Fitting a minibinder to a Pseudomonas YopT-type peptidase

How can a small protein hold on to a helical surface that mixes aromatic and aliphatic side chains with polar and charged ones? It has to cover the oily groups while leaving the charges with water or a partner. Here the surface belongs to a peptidase C58 YopT-type domain-containing protein from Pseudomonas, and the binder has 83 residues. All structures and binding effects described here are computed predictions, not measurements.

Target sequence: MDPFLKYAKRFGGKCGGLNQVDYIKKYALDTQDGVCYALCLSYIALQAKGINFGSVREQKSIWTFVDGLQCVYDNFRNHRTEHSRLVPEWARVTASLAGLRTLGCIQGAGPSYVEIGNSLKENQGGALLAIGRHACAVFKEKDGRVRFFEPNYGQATFIAWNSFIAFLSCFLHDQKIERQYGFALSKKISVYWYELT

Starting binder: MDFDDFDPFRFRRSRSSKSFFRRMAKILEKILKSSKVIFGSSPSDRRRVIRILIFILDIVPPETGVSSEDFDKAVRRLERMPE

Folding the sequences together gives this model.
């Protein structure tokens, strides 16, 4: 069973399915290894501007933007020397290209991920969850709804915080998800917070 | 300490650094053009991209020969793009 759909339904999340692979193929994107990071930043930027991602997701220009943004990120990573680390600067640069200012970053470790949950509860707007080389997005609407975006499964919208956080706890501890993204329960998750510039 | 571990970066030169700068400039133009279609224009968008071009130029080794002409061309193309 699809863990994303299973837990979303269990906790009352309304789903809209998406798999980035379909769009990488459809638009013949240059970034063949995945666009999850750029797609999450683009999702956050769109939602922050009040633009529903679902209403624009079939536009080629969205995927052109996502492809370009991921290329920038990957190119900076590929040009590292053995004595140089560019990762934090790449994150800030790619976010700024999406019109987002990085407000901060926190890390939390399993199994409880208490720091992650507290950070998501205490902050508003858009967050990117970095899990190894994978990324998901969270966006908290002004009306109290919480959206969770997973580039390989789609979007789930929760009416209330408690429903969302229960979903997220189950999702992050699901063995199929852990295997899919190659992370252990003790693996750190980074949460980056953003606002429009 | 991720930020403190960050020293002046060097790009490993398996290929020309001129090619890297030109590729990045091209990708940034593509991003700005598509961003305008998706998000609408903002005066700060162009300025932000130009700052990123300056940042890229600062990290490219001087011996690569990236010229002020290459930079000026990239900036001029960005400035001529419709708002």
């Amino acid at each position: 069973m699809d863990p994303f759909l299973k837990y979303a339904k269990r906790f009352g999340g309304k789903c809209g399915g998406l798999n980035q692979v379909d769009y990488i193929k459809k638009y013949a994107l240059d970034t063949q290894d995945g666009v999850c990071y750029a797609l999450c930043l683009s999702y956050i930027a769109l939602q922050a501007k009040g633009i529903n991602f679902g209403s624009v997701r079939e536009q080629k220009s969205i995927w052109t933007f996502v492809d370009g943004l991921q290329c920038v990120y990957d190119n900076f990573r590929n040009h590292r020397t053995e004595h140089s680390r560019l990762v934090p600067e790449w994150a800030r640069v790619t976010a700024s290209l999406a019109g987002l200012r990085t407000l901060g970053c926190i890390q939390g470790a399993g199994p409880s991920y208490v720091e992650i949950g507290n950070s998501l509860k205490e902050n508003q707007g858009g967050a990117l969850l970095a899990i190894g080389r994978h990324a998901c997005a969270v966006f908290k609407e002004k009306d109290g709804r919480v959206r969770f975006f997973e580039p390989n499964y789609g979007q789930a919208t929760f009416i209330a915080w408690n429903s969302f956080i229960a979903f997220l706890s189950c999702f992050l501890h699901d063995q199929k998800i852990e295997r899919q993204y190659g992370f252990a329960l003790s693996k750190k998750i980074s949460v980056y917070w953003y606002e429009l510039t | 300490m991720d930020f403190d571990d960050f020293d002046p970066f060097r790009f490993r030169r398996s290929r020309s650094s001129k090619s890297f700068f030109r590729r990045m400039a091209k990708i940034l133009e593509k991003i700005l053009k598509s961003s305008k279609v998706i998000f609408g224009s903002s005066p700060s968008d162009r300025r932000r991209v130009i700052r990123i071009l300056i940042f890229i130029l600062d990290i490219v080794p001087p011996e690569t020969g990236v010229s002020s002409e290459d930079f000026d061309k990239a900036v001029r193309r960005l400035e001529r793009m419709p708002e």

At the start, the binder's second helix lies along the target from Ser61 to His79, and its third helix reaches target Val93 and Leu97. Each design edits the parent sequence, meaning the best binder so far, and is compared with it.

What does L28F+V37T do to the second helix? The pair is predicted to be deleterious. Binder Phe28 keeps leucine's contact with target Leu97 and adds Val72, while Thr37 still meets target Ser61. However, the binder shifts and its Ile31 loses target Leu69 and Leu97, possibly displaced by the nearby ring.

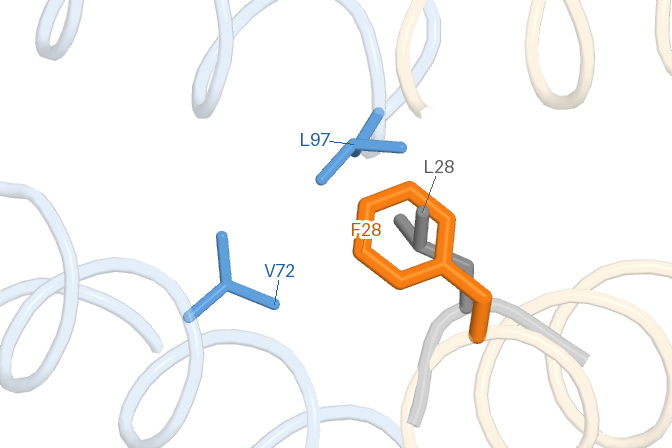
L28F beside target Val72 and Leu97, with the old side chain gray, the new one orange and target residues blue. Dashes in these pictures mark polar contacts in a single prediction; the text counts only contacts that most of the models share.

How does I38G+I59W fare? It is strongly disfavored by the calculation. Binder Ile38 had rested against target Ser61, Ile62 and Phe65, and binder Ile59 against target Phe76; now no reliable complex emerges. Glycine removes a nonpolar side chain and tryptophan adds bulk, so either could be responsible.

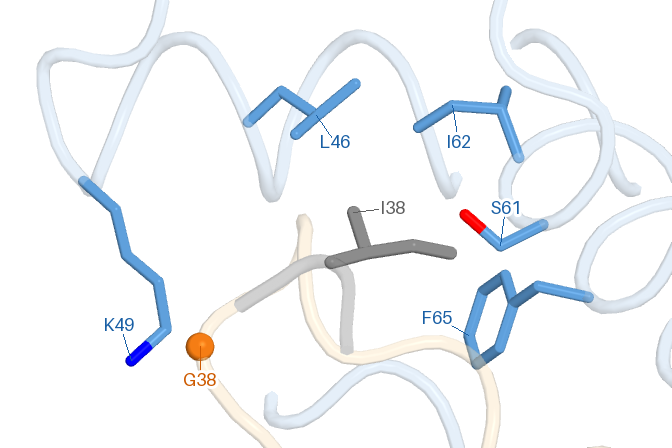
I38G laid onto the earlier pose, near target Leu46, Lys49, Ser61, Ile62 and Phe65.

What follows from E63R+S68D, in the fourth and fifth helices? This design far outperforms the parent sequence in silico and replaces it. Neither position contacts the target consistently before or after, so direct contacts do not explain the gain. The binder settles differently: its Ser34 hydrogen-bonds to the backbone of target Phe65, and its Val37 and Ile38 reach target Ile62 and Ser42, respectively. Some packing on target Val72 and Leu97 is lost.

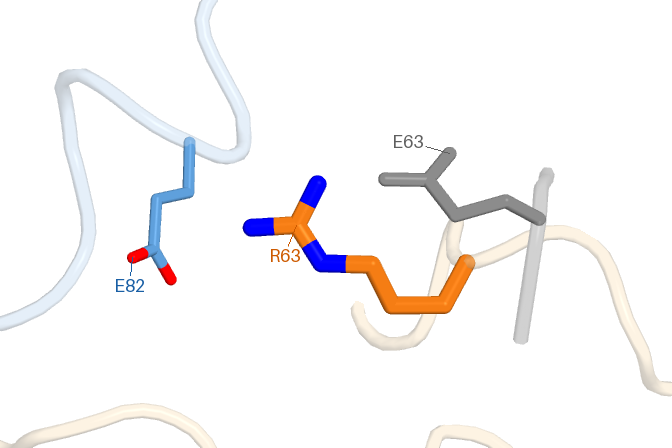
E63R near target Glu82, with the old binder laid onto the new pose.

What happens with V75S+E79S in the fifth helix? The result is computed to be highly unfavorable. Neither site holds the target in either form, yet the binder moves and gives up the contacts just gained by its Ser34, Val37 and Ile38. Two serines may weaken the helix or its packing within the binder.

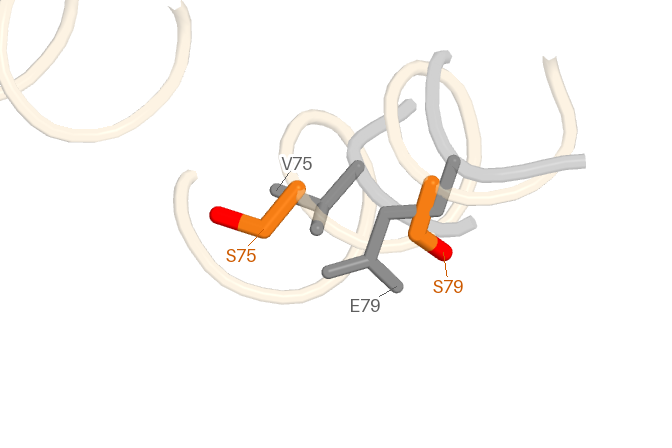
V75S+E79S, with no target residue close enough to draw.

How does I27A+R63L compare? It underperforms in silico. Binder Ala27 meets target Gly68 and Cys71 as isoleucine did, and binder Leu63 now grazes target His83. In the shifted pose, binder Lys26 gains a salt bridge to target Asp30, but binder Ser35 leaves target Phe65. The smaller side chain or the lost arginine could account for the decline.

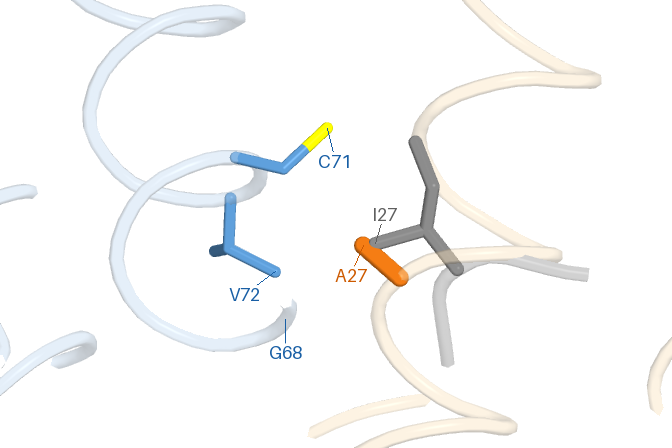
I27A beside target Gly68, Cys71 and Val72.

What comes of V49L+I50L+E83A? The combination is predicted to be beneficial and becomes the parent sequence. In the third helix, binder Val49 only brushed target Leu97, whereas the longer leucine rests against it. Binder positions 50 and 83 have no lasting target contact before or after. Better nonpolar packing is a plausible cause, though no edit is tested alone.

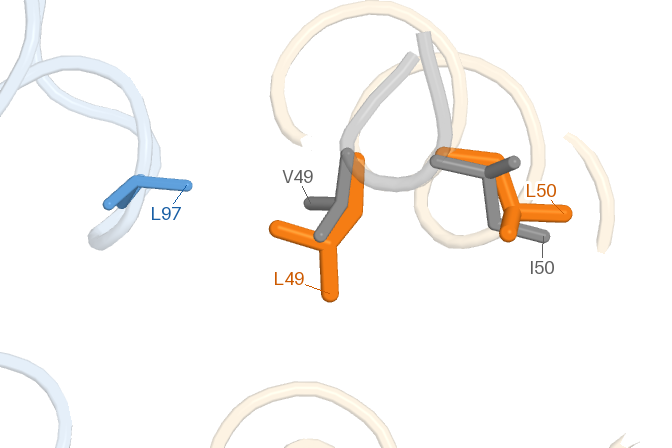
V49L+I50L with target Leu97.

Does D5L+D7E, in the binder's opening loop, matter? It is predicted to be strongly deleterious. Binder Asp7 lightly touched target Asn78 and His79, which Glu7 does not, and position 5 has no stable partner either way. The pose changes, parting binder Ile31 from target Leu69 and binder Ile38 from target Ile62. The loop's own contacts hardly explain so large an effect.

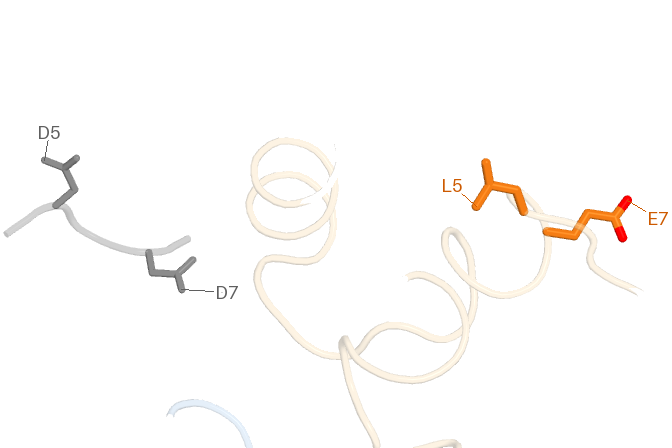
D5L+D7E, with the old binder laid onto the new pose and no target residue near enough to draw.

What is the effect of F9S+I31L+I56Y? The calculation strongly disfavors it and cannot place the binder with confidence. In the parent sequence, Phe9 meets target His79, Ile31 meets target Phe65, Gly68 and Leu69, and Ile56 meets target Val93 and Leu97. Separate packing sites change together, so the cause cannot be assigned.

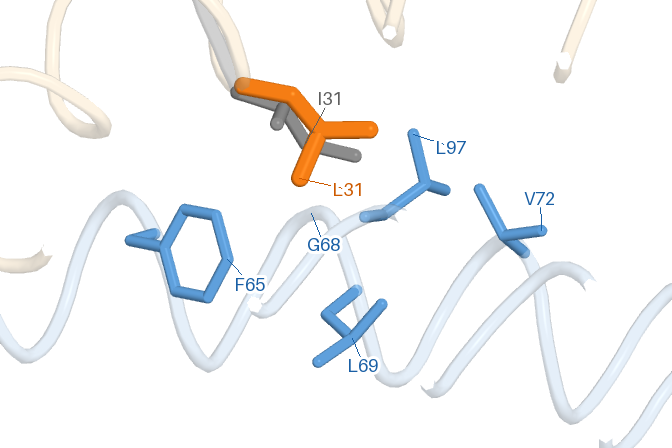
I31L among target Phe65, Gly68, Leu69, Val72 and Leu97.

And K30R+I31T+L53V? This design is computed to be very unfavorable, with no dependable pose. Binder Lys30 had formed salt bridges with target Asp30 and Asp67, and binder Leu53 had touched target Leu97. Arginine keeps the charge but alters its geometry, valine shortens the reach, and threonine brings a hydroxyl to the nonpolar site of binder Ile31. Any of these may contribute.

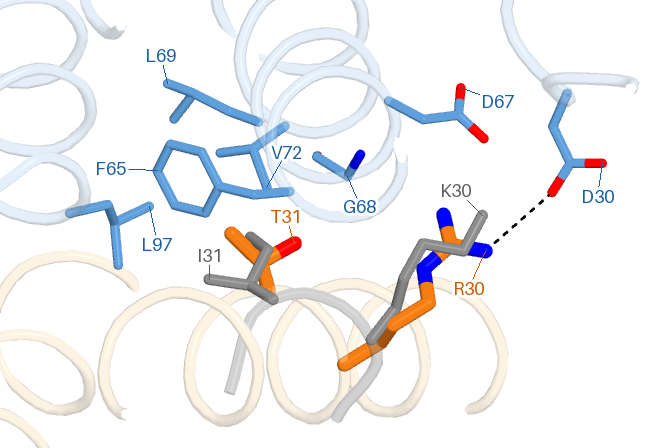
K30R+I31T with target Asp30, Phe65, Asp67, Gly68 and Leu69.

How does the end of the second helix respond to I38F+F39D? The design underperforms severely in silico, and its placement is uncertain. Binder Ile38 had nestled among target Ser42, Leu46, Ile62 and Phe65, with binder Phe39 against target Leu97, Ala98 and Gly99. A ring may crowd the first site, and a carboxylate is probably costly to bury in the second.

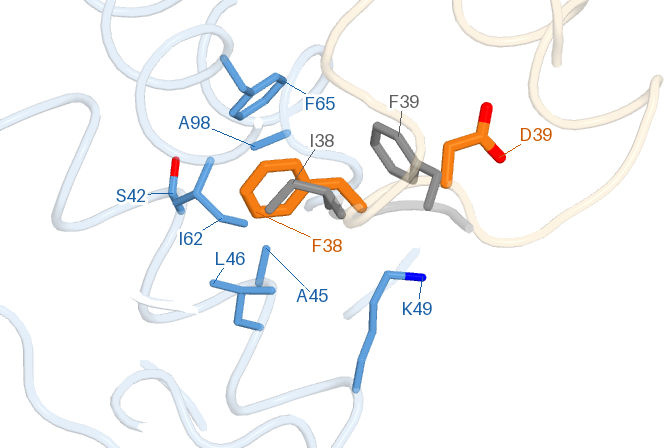
I38F+F39D near target Ser42, Leu46, Lys49, Ile62, Phe65 and Ala98.

What about D5E+I31M? It is heavily disfavored by the calculation. Binder position 5 still lacks a steady partner, and Met31 meets target Phe65, Gly68 and Leu69 just as isoleucine did, though the pose shifts. The contacts leave the loss unexplained; flexible methionine may fill the site less snugly than branched isoleucine.

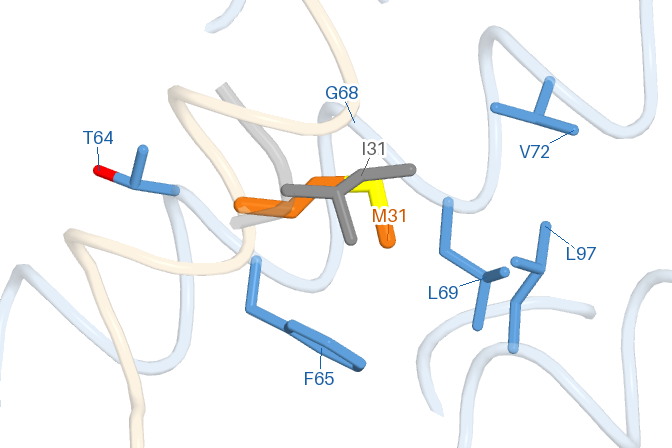
I31M beside target Thr64, Phe65, Gly68 and Leu69.

Where does I31K+I38F lead? It is predicted to be highly deleterious, and no trustworthy complex results. Both binder isoleucines had leaned on target Phe65 and its nonpolar neighbors, where lysine would bury a charge and phenylalanine would need more room. Every design altering either position has fallen far behind, which suggests a preference for isoleucine, although other edits always came along.

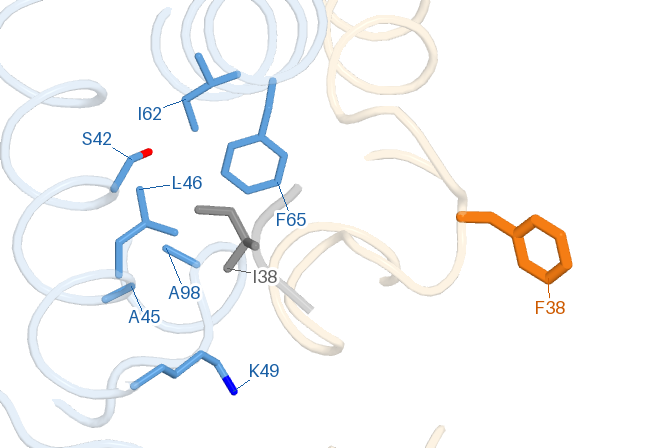
I38F laid onto the earlier pose, near target Ser42, Leu46, Ile62 and Phe65.

What does M24W+P82T bring? It is computed to be favorable, and both edits enter the parent sequence. Binder Met24 touched only target Asn75, while Trp24 spreads from the second helix across target Val72, Asn75 and Phe76. Binder position 82 has no regular target contact in either form. Elsewhere, binder Pro61 gains target His83 and binder Phe20 loses target Asn75. The broad indole plausibly covers more nonpolar surface, but its share is not isolated.

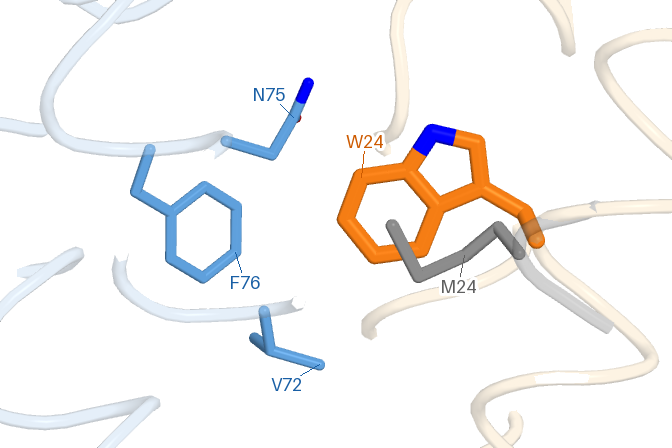
M24W with target Val72, Asn75 and Phe76.

How does D45E+F71E turn out? It falls far short of the parent sequence in silico. In the third helix, binder Glu45 forms a salt bridge to target Lys49 that aspartate lacked, but the pose shifts and the backbones of binder Ile38 and Phe39 lose their hydrogen bonds to that lysine. The new bridge may compete with them. Alternatively, a charge at binder position 71, which has no steady target contact, may disturb the fold.

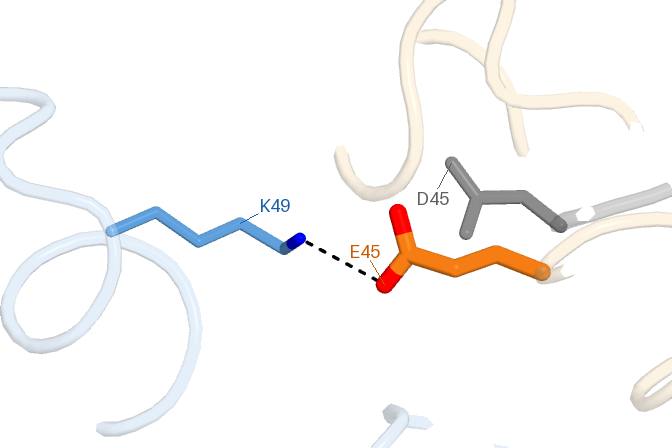
D45E beside target Lys49.

What results from S35A+V37E in the second helix? The pair is computed to be strongly unfavorable. Binder Ala35 retains serine's contact with target Phe65, while position 37 trades target Ile62 for Ser61. As the binder moves, its Ile31 loses target Leu69, and its Ile38 loses target Ser42 and the hydrogen bond to Lys49. Glutamate probably suits the nonpolar Ile62 less well than valine does.

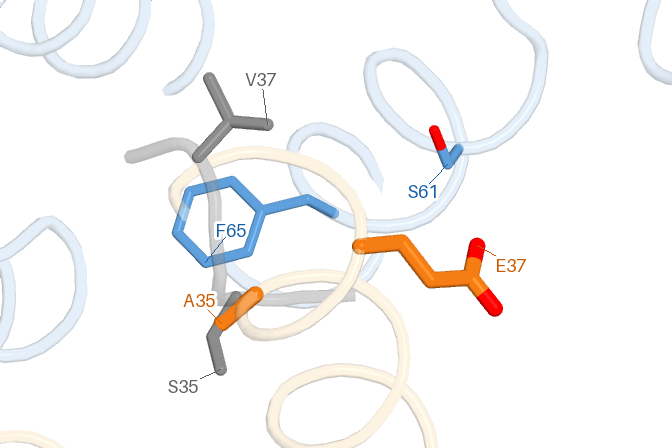
S35A+V37E near target Ser61 and Phe65, with the old binder laid onto the new pose.

What difference does D2G+S34T make? It is predicted to be about neutral, so the parent sequence stays. Binder Thr34 preserves serine's packing on target Thr64 and Phe65 and its hydrogen bond to the Phe65 backbone, and adds target Ser61. Binder position 2 has no consistent contact either way. The retained hydroxyl may explain the tolerance.

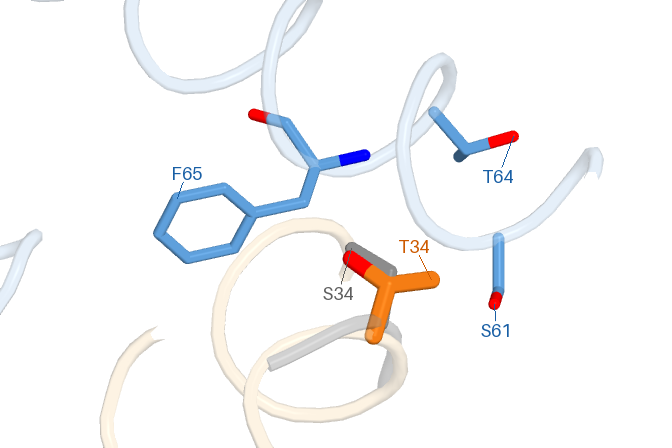
S34T with target Ser61, Thr64 and Phe65.

The best design overall carries M24W+V49L+I50L+E63R+S68D+P82T+E83A. It far outperforms the starting binder in silico, and its interface is modelled with confidence.

Final binder: MDFDDFDPFRFRRSRSSKSFFRRWAKILEKILKSSKVIFGSSPSDRRRLLRILIFILDIVPPRTGVSDEDFDKAVRRLERMTA

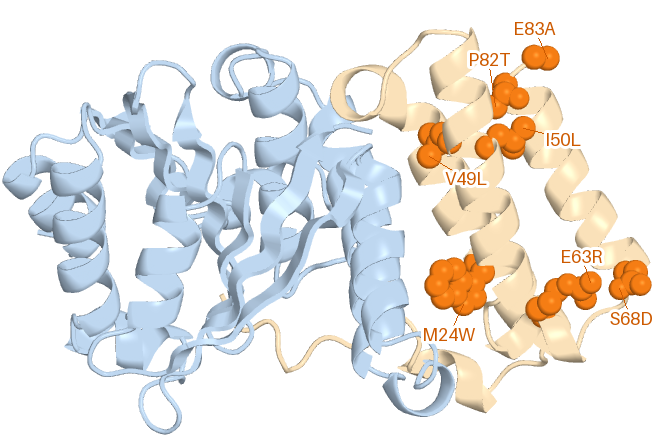
The final complex, with the target pale blue, the binder pale orange and side chains that differ from the start as orange spheres.

For this target, the predictions favor a binder helix with a closely fitted nonpolar face: Trp24 over target Val72 and Phe76, Ile27 against target Gly68 and Cys71, Ile31 and Ile38 around target Phe65, and Val37 on target Ile62. Binder Phe39, Ile52, Leu53 and Ile56 gather around target Leu97. Polar groups complete the fit, with binder Lys30 pairing with target Asp30 and Asp67, serine or threonine at position 34, and the backbone at 38 and 39 hydrogen-bonding to target Lys49.

The calculations disfavor designs that put charges on this nonpolar face or replace either isoleucine at 31 or 38, though that evidence comes from combined edits. They also argue against gaining a salt bridge at the expense of existing contacts. Away from the interface, they favor binder Arg63 together with Asp68, and caution against treating the opening loop or fifth helix as free to change.